# Reshaping a nanobody against the UPF0235 protein AMJ71_03795

A lone tryptophan, set in a β-strand, marked the binding site on UPF0235 protein AMJ71_03795 from Bacteria division TA06. The binder was a 125-residue nanobody. All structures and effects on binding here came from computation, with nothing measured at the bench.

The target sequence: MRVRVRLQPRASRDEIVGWSDDGSLRVRVTSAPERGKANLQLLRLLAATLGMSRGRLRIVAGERSREKVIDIDGDEGEVLAALSGAQRGGSR

The starting nanobody: QVQLQESGGGTVQPGGSLKLSCSAAPEIASRIQTMGWFRQAPGQEREFVAGILLRVANTYYADSVKGRFTISRDNAMNAVYLQMNSVKAEDTAVYYCAAGRLGFISESPERYDYWGQGTQVTVSS

Here is the predicted structure of the unmutated complex.
């Protein structure tokens, strides 16, 4: 599946903030933006949250932009449930 | 109370081309982030064809149509198109437009919030 992500580097903590009003998944990482550090930390955070290897995640657009598209090779229902659980405290 | 409306369906010869359109009603246009096309042939489940992330125009295709079909969007981001080239008999189906409120493309029909009524495409020699 493909997911539009808005990445905020230099944050106080690593965090999947949630789905924003513009429909992107907002993610914060502590890493600096330089030289792909924030991208690597983004992929690490997503892989840990989804319980999958980083090899199943790929930045397919926006590598040098805060607006990215991530390709996720996994079960879509499980991916969406995990992303929702990480940001909302597990409740609606 | 039509939220998505497809047009452009019809009969086309094998190897030919056809362009489908789908427009979102004004009341949902500001809320949708993803649009796509599904199709259903008689006796089969609804299958993903193509999707687009509207704000970034990033596209994704089913393997069966990759290289032959192109999804695109209008600049106002309230309509999408499916250019069908080099069509085959297997492309005969009812084509459905779908839209979602979140910024992901899914191959699963249940992940989409809005649906059109469908338009018939018939590939006939």
């Amino acid at each position: 599946m493909r997911v539009r992500v808005r990445l905020q580097p230099r944050a106080s903590r690593d965090e999947i903030v949630g789905w924003s009003d513009d429909g992107s998944l907002r993610v914060r990482v502590t890493s600096a933006p330089e030289r792909g550090k924030a991208n690597l930390q983004l992929l690490r955070l997503l892989a840990a949250t989804l319980g999958m290897s980083r090899g199943r995640l790929r930045i397919v657009a926006g590598e040098r932009s805060r607006e990215k598209v991530i390709d996720i090779d996994g079960d879509e229902g499980e991916v969406l449930a995990a992303l929702s659980g990480a940001q909302r405290g597990g409740s609606r | 109370q039509v939220q998505l409306q497809e047009s452009g369906g019809g009969t086309v010869q094998p190897g030919g081309s056809l362009k489908l359109s789908c427009s979102a009603a004004p009341e949902i246009a500001s809320r949708i982030q993803t649009m796509g096309w599904f199709r259903q042939a008689p006796g089969q489940e609804r299958e993903f064809v193509a999707g687009i992330l509207l704000r970034v125009a990033n596209t994704y295709y089913a393997d069966s149509v990759k290289g032959r079909f192109t999804i695109s969007r209008d600049n106002a981001m309230n309509a999408v198109y499916l250019q069908m080239n080099s069509v085959k008999a297997e492309d005969t189906a009812v084509y459905y437009c779908a839209a979602g409120r979140l910024g992901f493309i899914s191959e699963s029909p249940e992940r989409y919030d809005y649906w059109g009524q469908g338009t018939q495409v018939t590939v006939s020699s």

Numbering runs sequentially along each chain, without an antibody scheme. The nanobody's CDR3 met that tryptophan, Trp19, through Leu102 and Phe104, hydrogen-bonded to the backbone of the target's first strand, and reached helical Glu76 and Leu80. CDR2 covered the target's Arg2, Arg4 and Val69, while CDR1 touched its loop around Asp22. Each variant made one swap in the nanobody and was compared with the parent sequence, the best design up to that point.

1. Think of L53F, in CDR2, as a large predicted upgrade to binding. Leucine had touched only the target's Val69, whereas phenylalanine also reached Arg2, Val3 and Arg4. The broad ring probably covered more of the sheet, including the arginines' nonpolar stems. The nanobody's Gln33 also gained a hydrogen bond to the target's Asp22 backbone. This variant became the parent sequence.

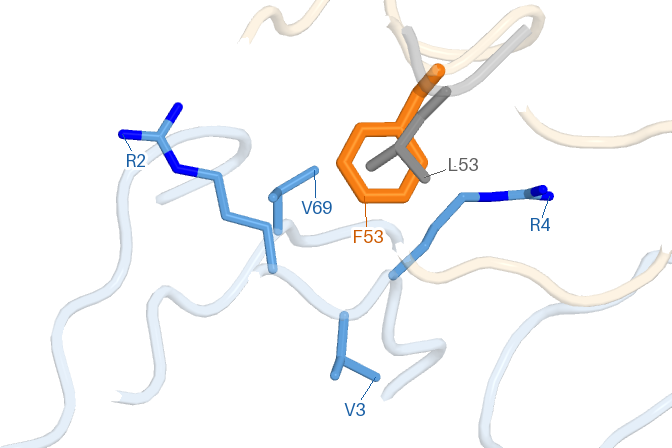
L53F beside the target's Arg2, Val3, Arg4 and Val69, with the old side chain gray, the new one orange and target residues blue. Here and below, any dashes link polar atoms that lie close in one sampled model; the text follows the consensus of the predictions, so the two can differ.

2. The F53K variant was predicted to bind far less avidly than the parent sequence. The complex could no longer be modelled reliably. Lysine plausibly gave up the ring's coverage while bringing positive charge toward the target's Arg2 and Arg4. Phe53 stayed.

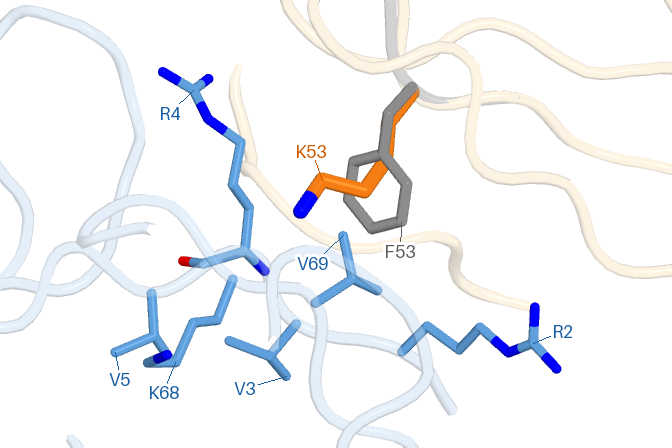
F53K laid onto the parent's pose, near the target's Arg2, Arg4 and Val69.

3. The computed effect of G103H, in CDR3, was strongly detrimental. Glycine had made backbone-to-backbone hydrogen bonds with the target's Arg4 and Gly23, but histidine yielded no dependable binding geometry. So close an approach may have left no room for a side chain, and the swap was dropped.

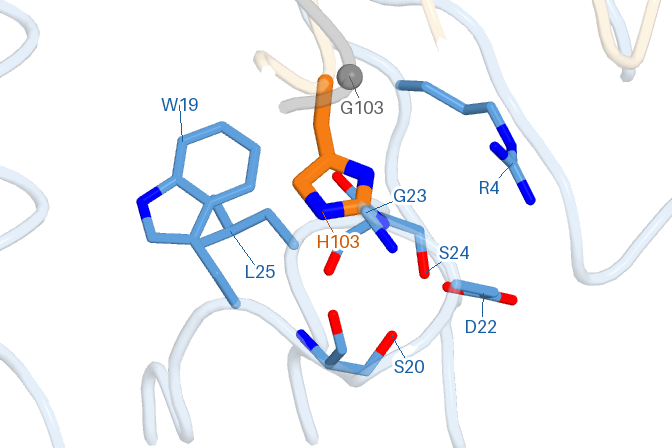
G103H laid onto the parent's pose, near the target's Arg4, Trp19 and Gly23.

4. It would seem that S106H, also in CDR3, left predicted affinity much lower. Serine had hydrogen-bonded to the target's Glu76. With histidine the nanobody's placement became uncertain, perhaps because the ring was too bulky to stand in for a small hydroxyl. Ser106 was retained.

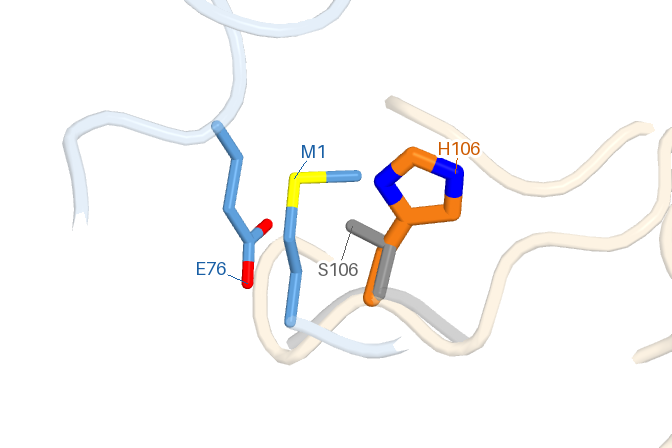
S106H with the target's Met1 and Glu76.

5. Let's talk about G103Y. It badly hurt predicted binding, and no trustworthy complex emerged. Tyrosine can pack well against an open surface, but here it probably obstructed the backbone's approach to the target's Arg4 and Gly23. Glycine stayed.

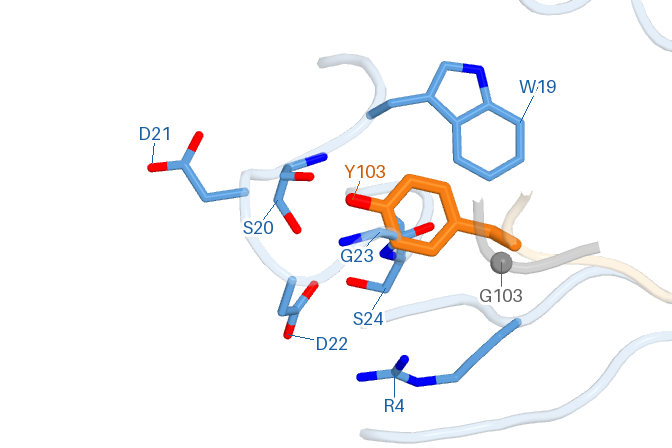
G103Y laid onto the parent's pose, near the target's Arg4, Trp19 and Gly23.

6. Think of R55V, in CDR2, as a predicted downgrade to binding. Arginine had rested against the target's Arg4 despite their like charges. Valine removed that repulsion but made no lasting contact with the target, suggesting that the long side chain's reach outweighed its electrostatic cost. Arg55 was kept.

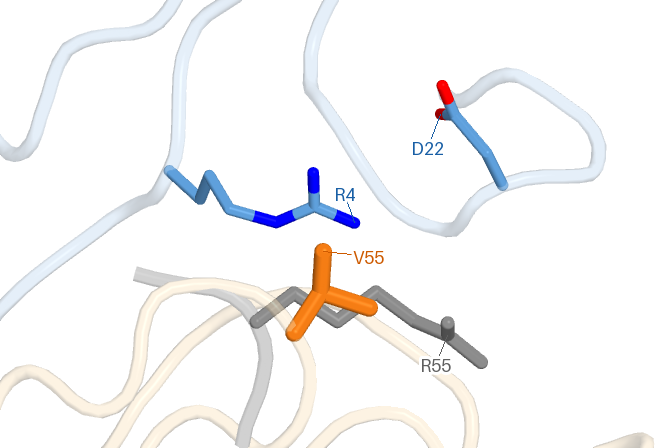
R55V with the target's Arg4 and Asp22.

7. The Y60K variant was expected to bind far less avidly than the parent sequence. This CDR2 tyrosine had leaned on the target's Arg2, while lysine only grazed Met1, Arg2 and Asp71. An aromatic face likely suited that arginine better than another flexible cation did, so Tyr60 remained.

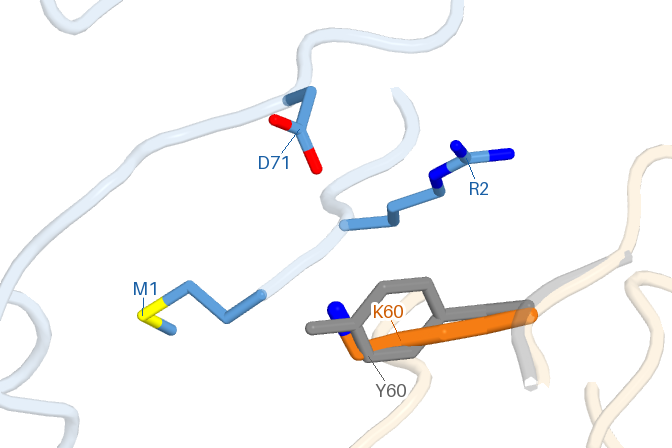
Y60K with the target's Met1, Arg2 and Asp71.

8. The modelled effect of G103R was severely detrimental. As with histidine and tyrosine, the nanobody could not be placed with confidence. Since a flexible chain fared as poorly as the rings, bulk or the loss of glycine's backbone freedom seemed the likely cause. The swap was discarded.

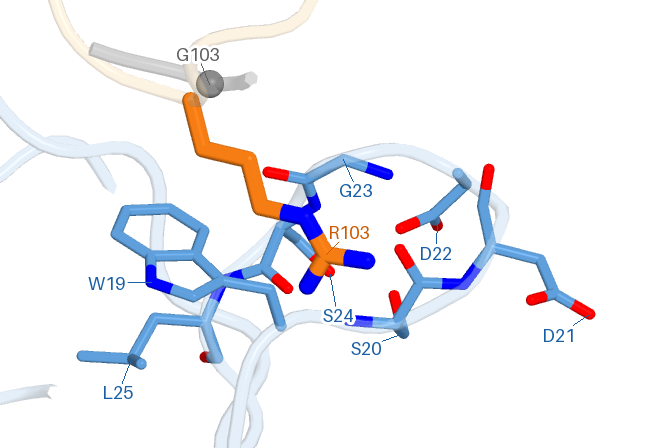
G103R laid onto the parent's pose, near the target's Trp19, Asp22 and Gly23.

9. It would seem that E107R, in CDR3, left predicted affinity higher. Both residues hydrogen-bonded to the target's Glu76 through their backbone, so the contacts did not explain the gain. Replacing a negative charge with a positive one near that glutamate may have improved the electrostatics. Arg107 joined Phe53 in the parent sequence.

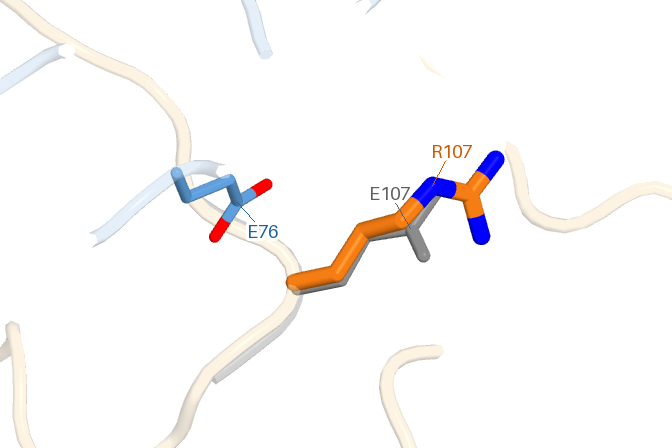
E107R with the target's Glu76.

10. Let's talk about Q33G, in CDR1. It sharply weakened predicted binding. Glutamine had nestled against the target's Asp22 and Gly23, and glycine kept no consistent contact. This loop apparently needed a side chain long enough to meet it, so Gln33 stayed.

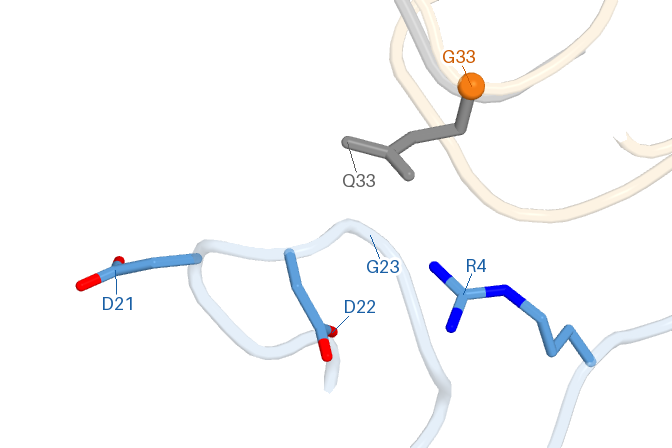
Q33G with the target's Arg4, Asp22 and Gly23.

11. Think of S106T as a roughly neutral swap for predicted binding. Threonine lost serine's hydrogen bond to the target's Glu76 and only brushed that residue and Met1. Its neighbors may have compensated: the nanobody's Arg107 formed a salt bridge with Glu76, Ser108 bonded to it through the backbone, and Tyr60 reached Met1. The parent sequence kept serine.

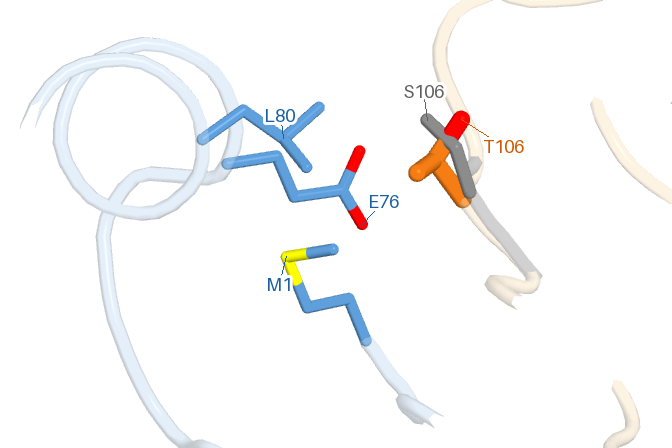
S106T with the target's Met1, Glu76 and Leu80.

12. The N58W variant was predicted to bind less avidly than the parent sequence. In CDR2, asparagine had touched the target's Val69, and tryptophan extended that contact to Ala61, Gly62, Glu67 and Lys68. However, the nanobody's Thr59 lost its backbone hydrogen bond to the target's Arg2, so the larger ring may have nudged the loop out of position. Asn58 was retained.

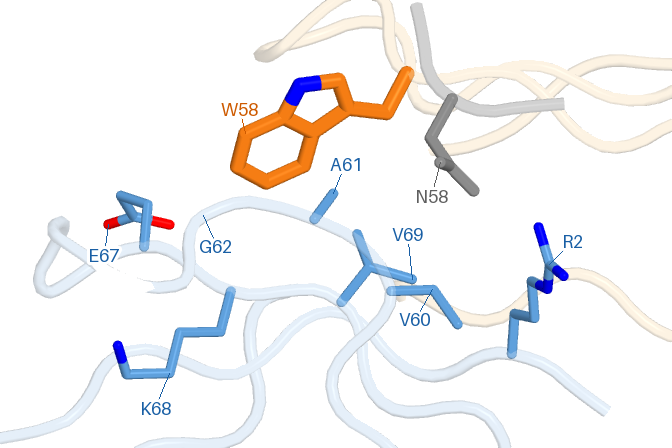
N58W with the target's Ala61, Glu67, Lys68 and Val69.

13. The computed effect of R111W, in CDR3, was strongly detrimental. Arginine had lain against the target's Leu80, but tryptophan left the binding mode unresolved. Although a hydrophobic ring might seem a natural partner for leucine, this one was perhaps too large to fit beside the helix. It was not adopted.

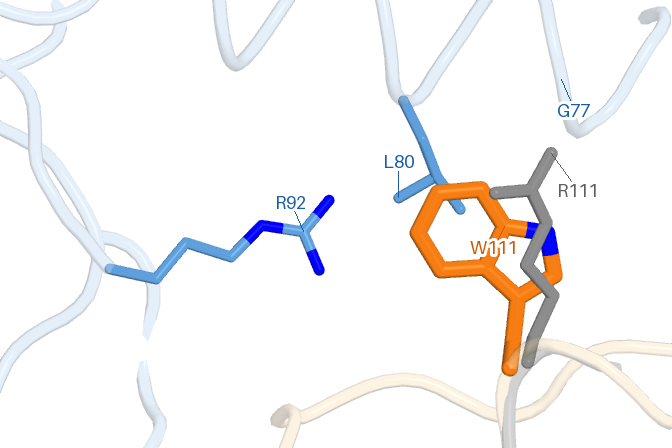
R111W laid onto the parent's pose, near the target's Gly77 and Leu80.

14. It would seem that R111H left predicted affinity higher. Histidine preserved the contact with the target's Leu80, and its compact ring may have fitted where tryptophan's could not. Elsewhere, the nanobody's Ser108 gained a backbone hydrogen bond to Glu76, and the charge on its Arg55 no longer sat close to the target's Arg4. His111 entered the parent sequence.

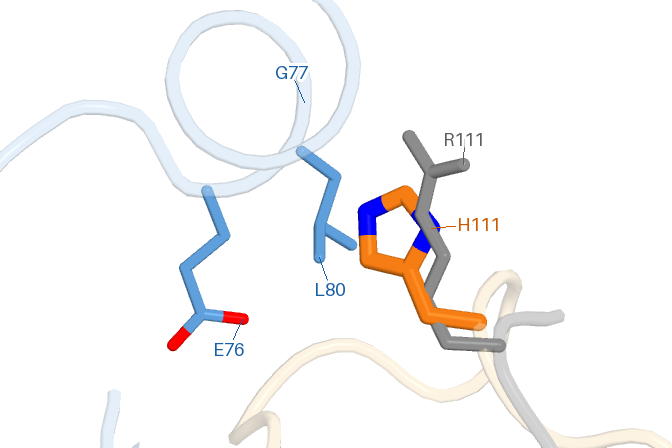
R111H with the target's Glu76, Gly77 and Leu80.

15. Let's talk about L102N, in CDR3. It hurt predicted binding. Asparagine still touched the target's Trp19, though it presumably offered the ring less nonpolar surface than leucine had. The nanobody's Gln33 lost its hydrogen bond to Arg4 and its hold on Asp22. Its Arg55 picked up the Asp22 contacts but again approached the like-charged Arg4. Leu102 stayed.

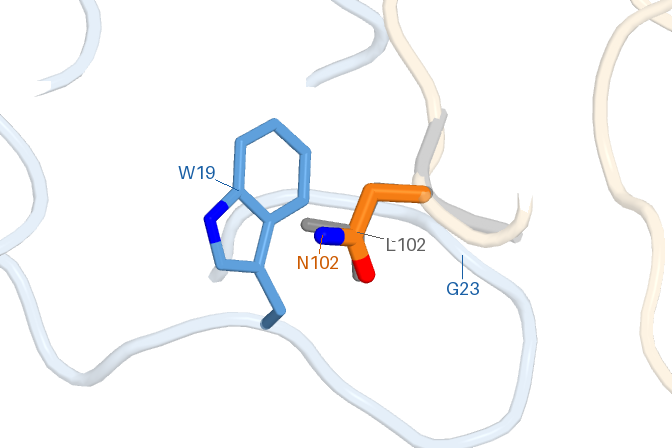
L102N with the target's Trp19 and Gly23.

16. Think of L102R as about neutral for predicted binding. Arginine maintained the contact with the target's Trp19, possibly using its long hydrocarbon stem much as leucine used its side chain. The nanobody's Gln33 lost the same contacts as in L102N, so those losses alone seemed unlikely to explain asparagine's decline. The parent sequence was unchanged.

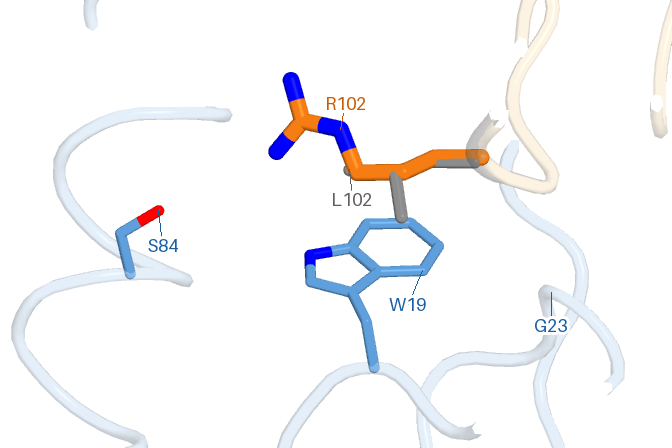
L102R with the target's Trp19, Gly23 and Ser84.

17. The S106N variant was expected to bind far less avidly than the parent sequence. Asparagine pressed against the target's Met1 and Glu76 without serine's hydrogen bond, and the nanobody's Arg55 again came near the like-charged Arg4. Together with the histidine and threonine results, this suggested a tight spot suited to small hydroxyl-bearing residues. Serine remained.

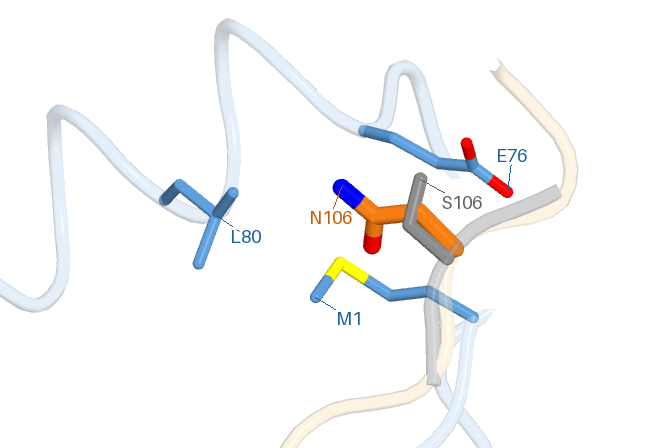
S106N with the target's Met1, Glu76 and Leu80.

The best design overall combined L53F, E107R and R111H. Its interface was modelled with confidence, and it was predicted to bind far better than the starting nanobody.

The final sequence: QVQLQESGGGTVQPGGSLKLSCSAAPEIASRIQTMGWFRQAPGQEREFVAGIFLRVANTYYADSVKGRFTISRDNAMNAVYLQMNSVKAEDTAVYYCAAGRLGFISRSPEHYDYWGQGTQVTVSS

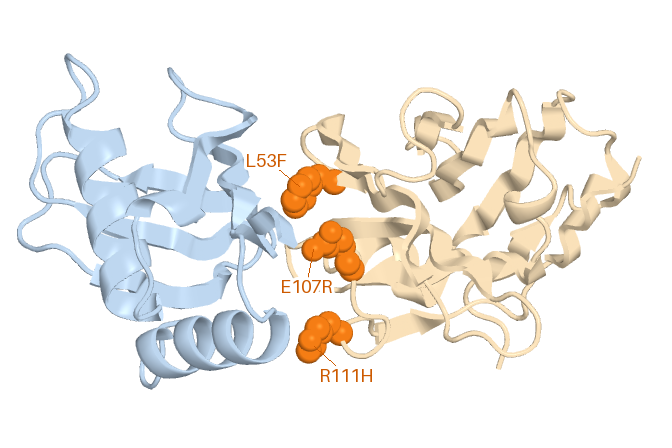
The whole final complex, with the target pale blue, the nanobody pale orange and the side chains changed by L53F, E107R and R111H as orange spheres.

So what did this target want? Along its first strand, the predictions favored close backbone pairing through the nanobody's Gly103 and Ile105, with aromatic Phe53 and Tyr60 covering the target's arginines. Arg55 contributed reach to Arg4, and Gln33 supplied a polar side chain for the Asp22 loop. The target's Trp19 was best served by leucine or arginine at position 102, alongside Phe104, which was never varied. At the helix, the predictions favored serine or threonine at 106, arginine over glutamate at 107, and a compact histidine at 111 against the target's Leu80.

They disfavored bulk at nanobody position 103, lysine at 53 or 60, and tryptophan at 58 or 111. The other swaps to avoid, by the same predictions, were histidine or asparagine at 106, asparagine at 102, and shortening 33 or 55 until they no longer reached the target.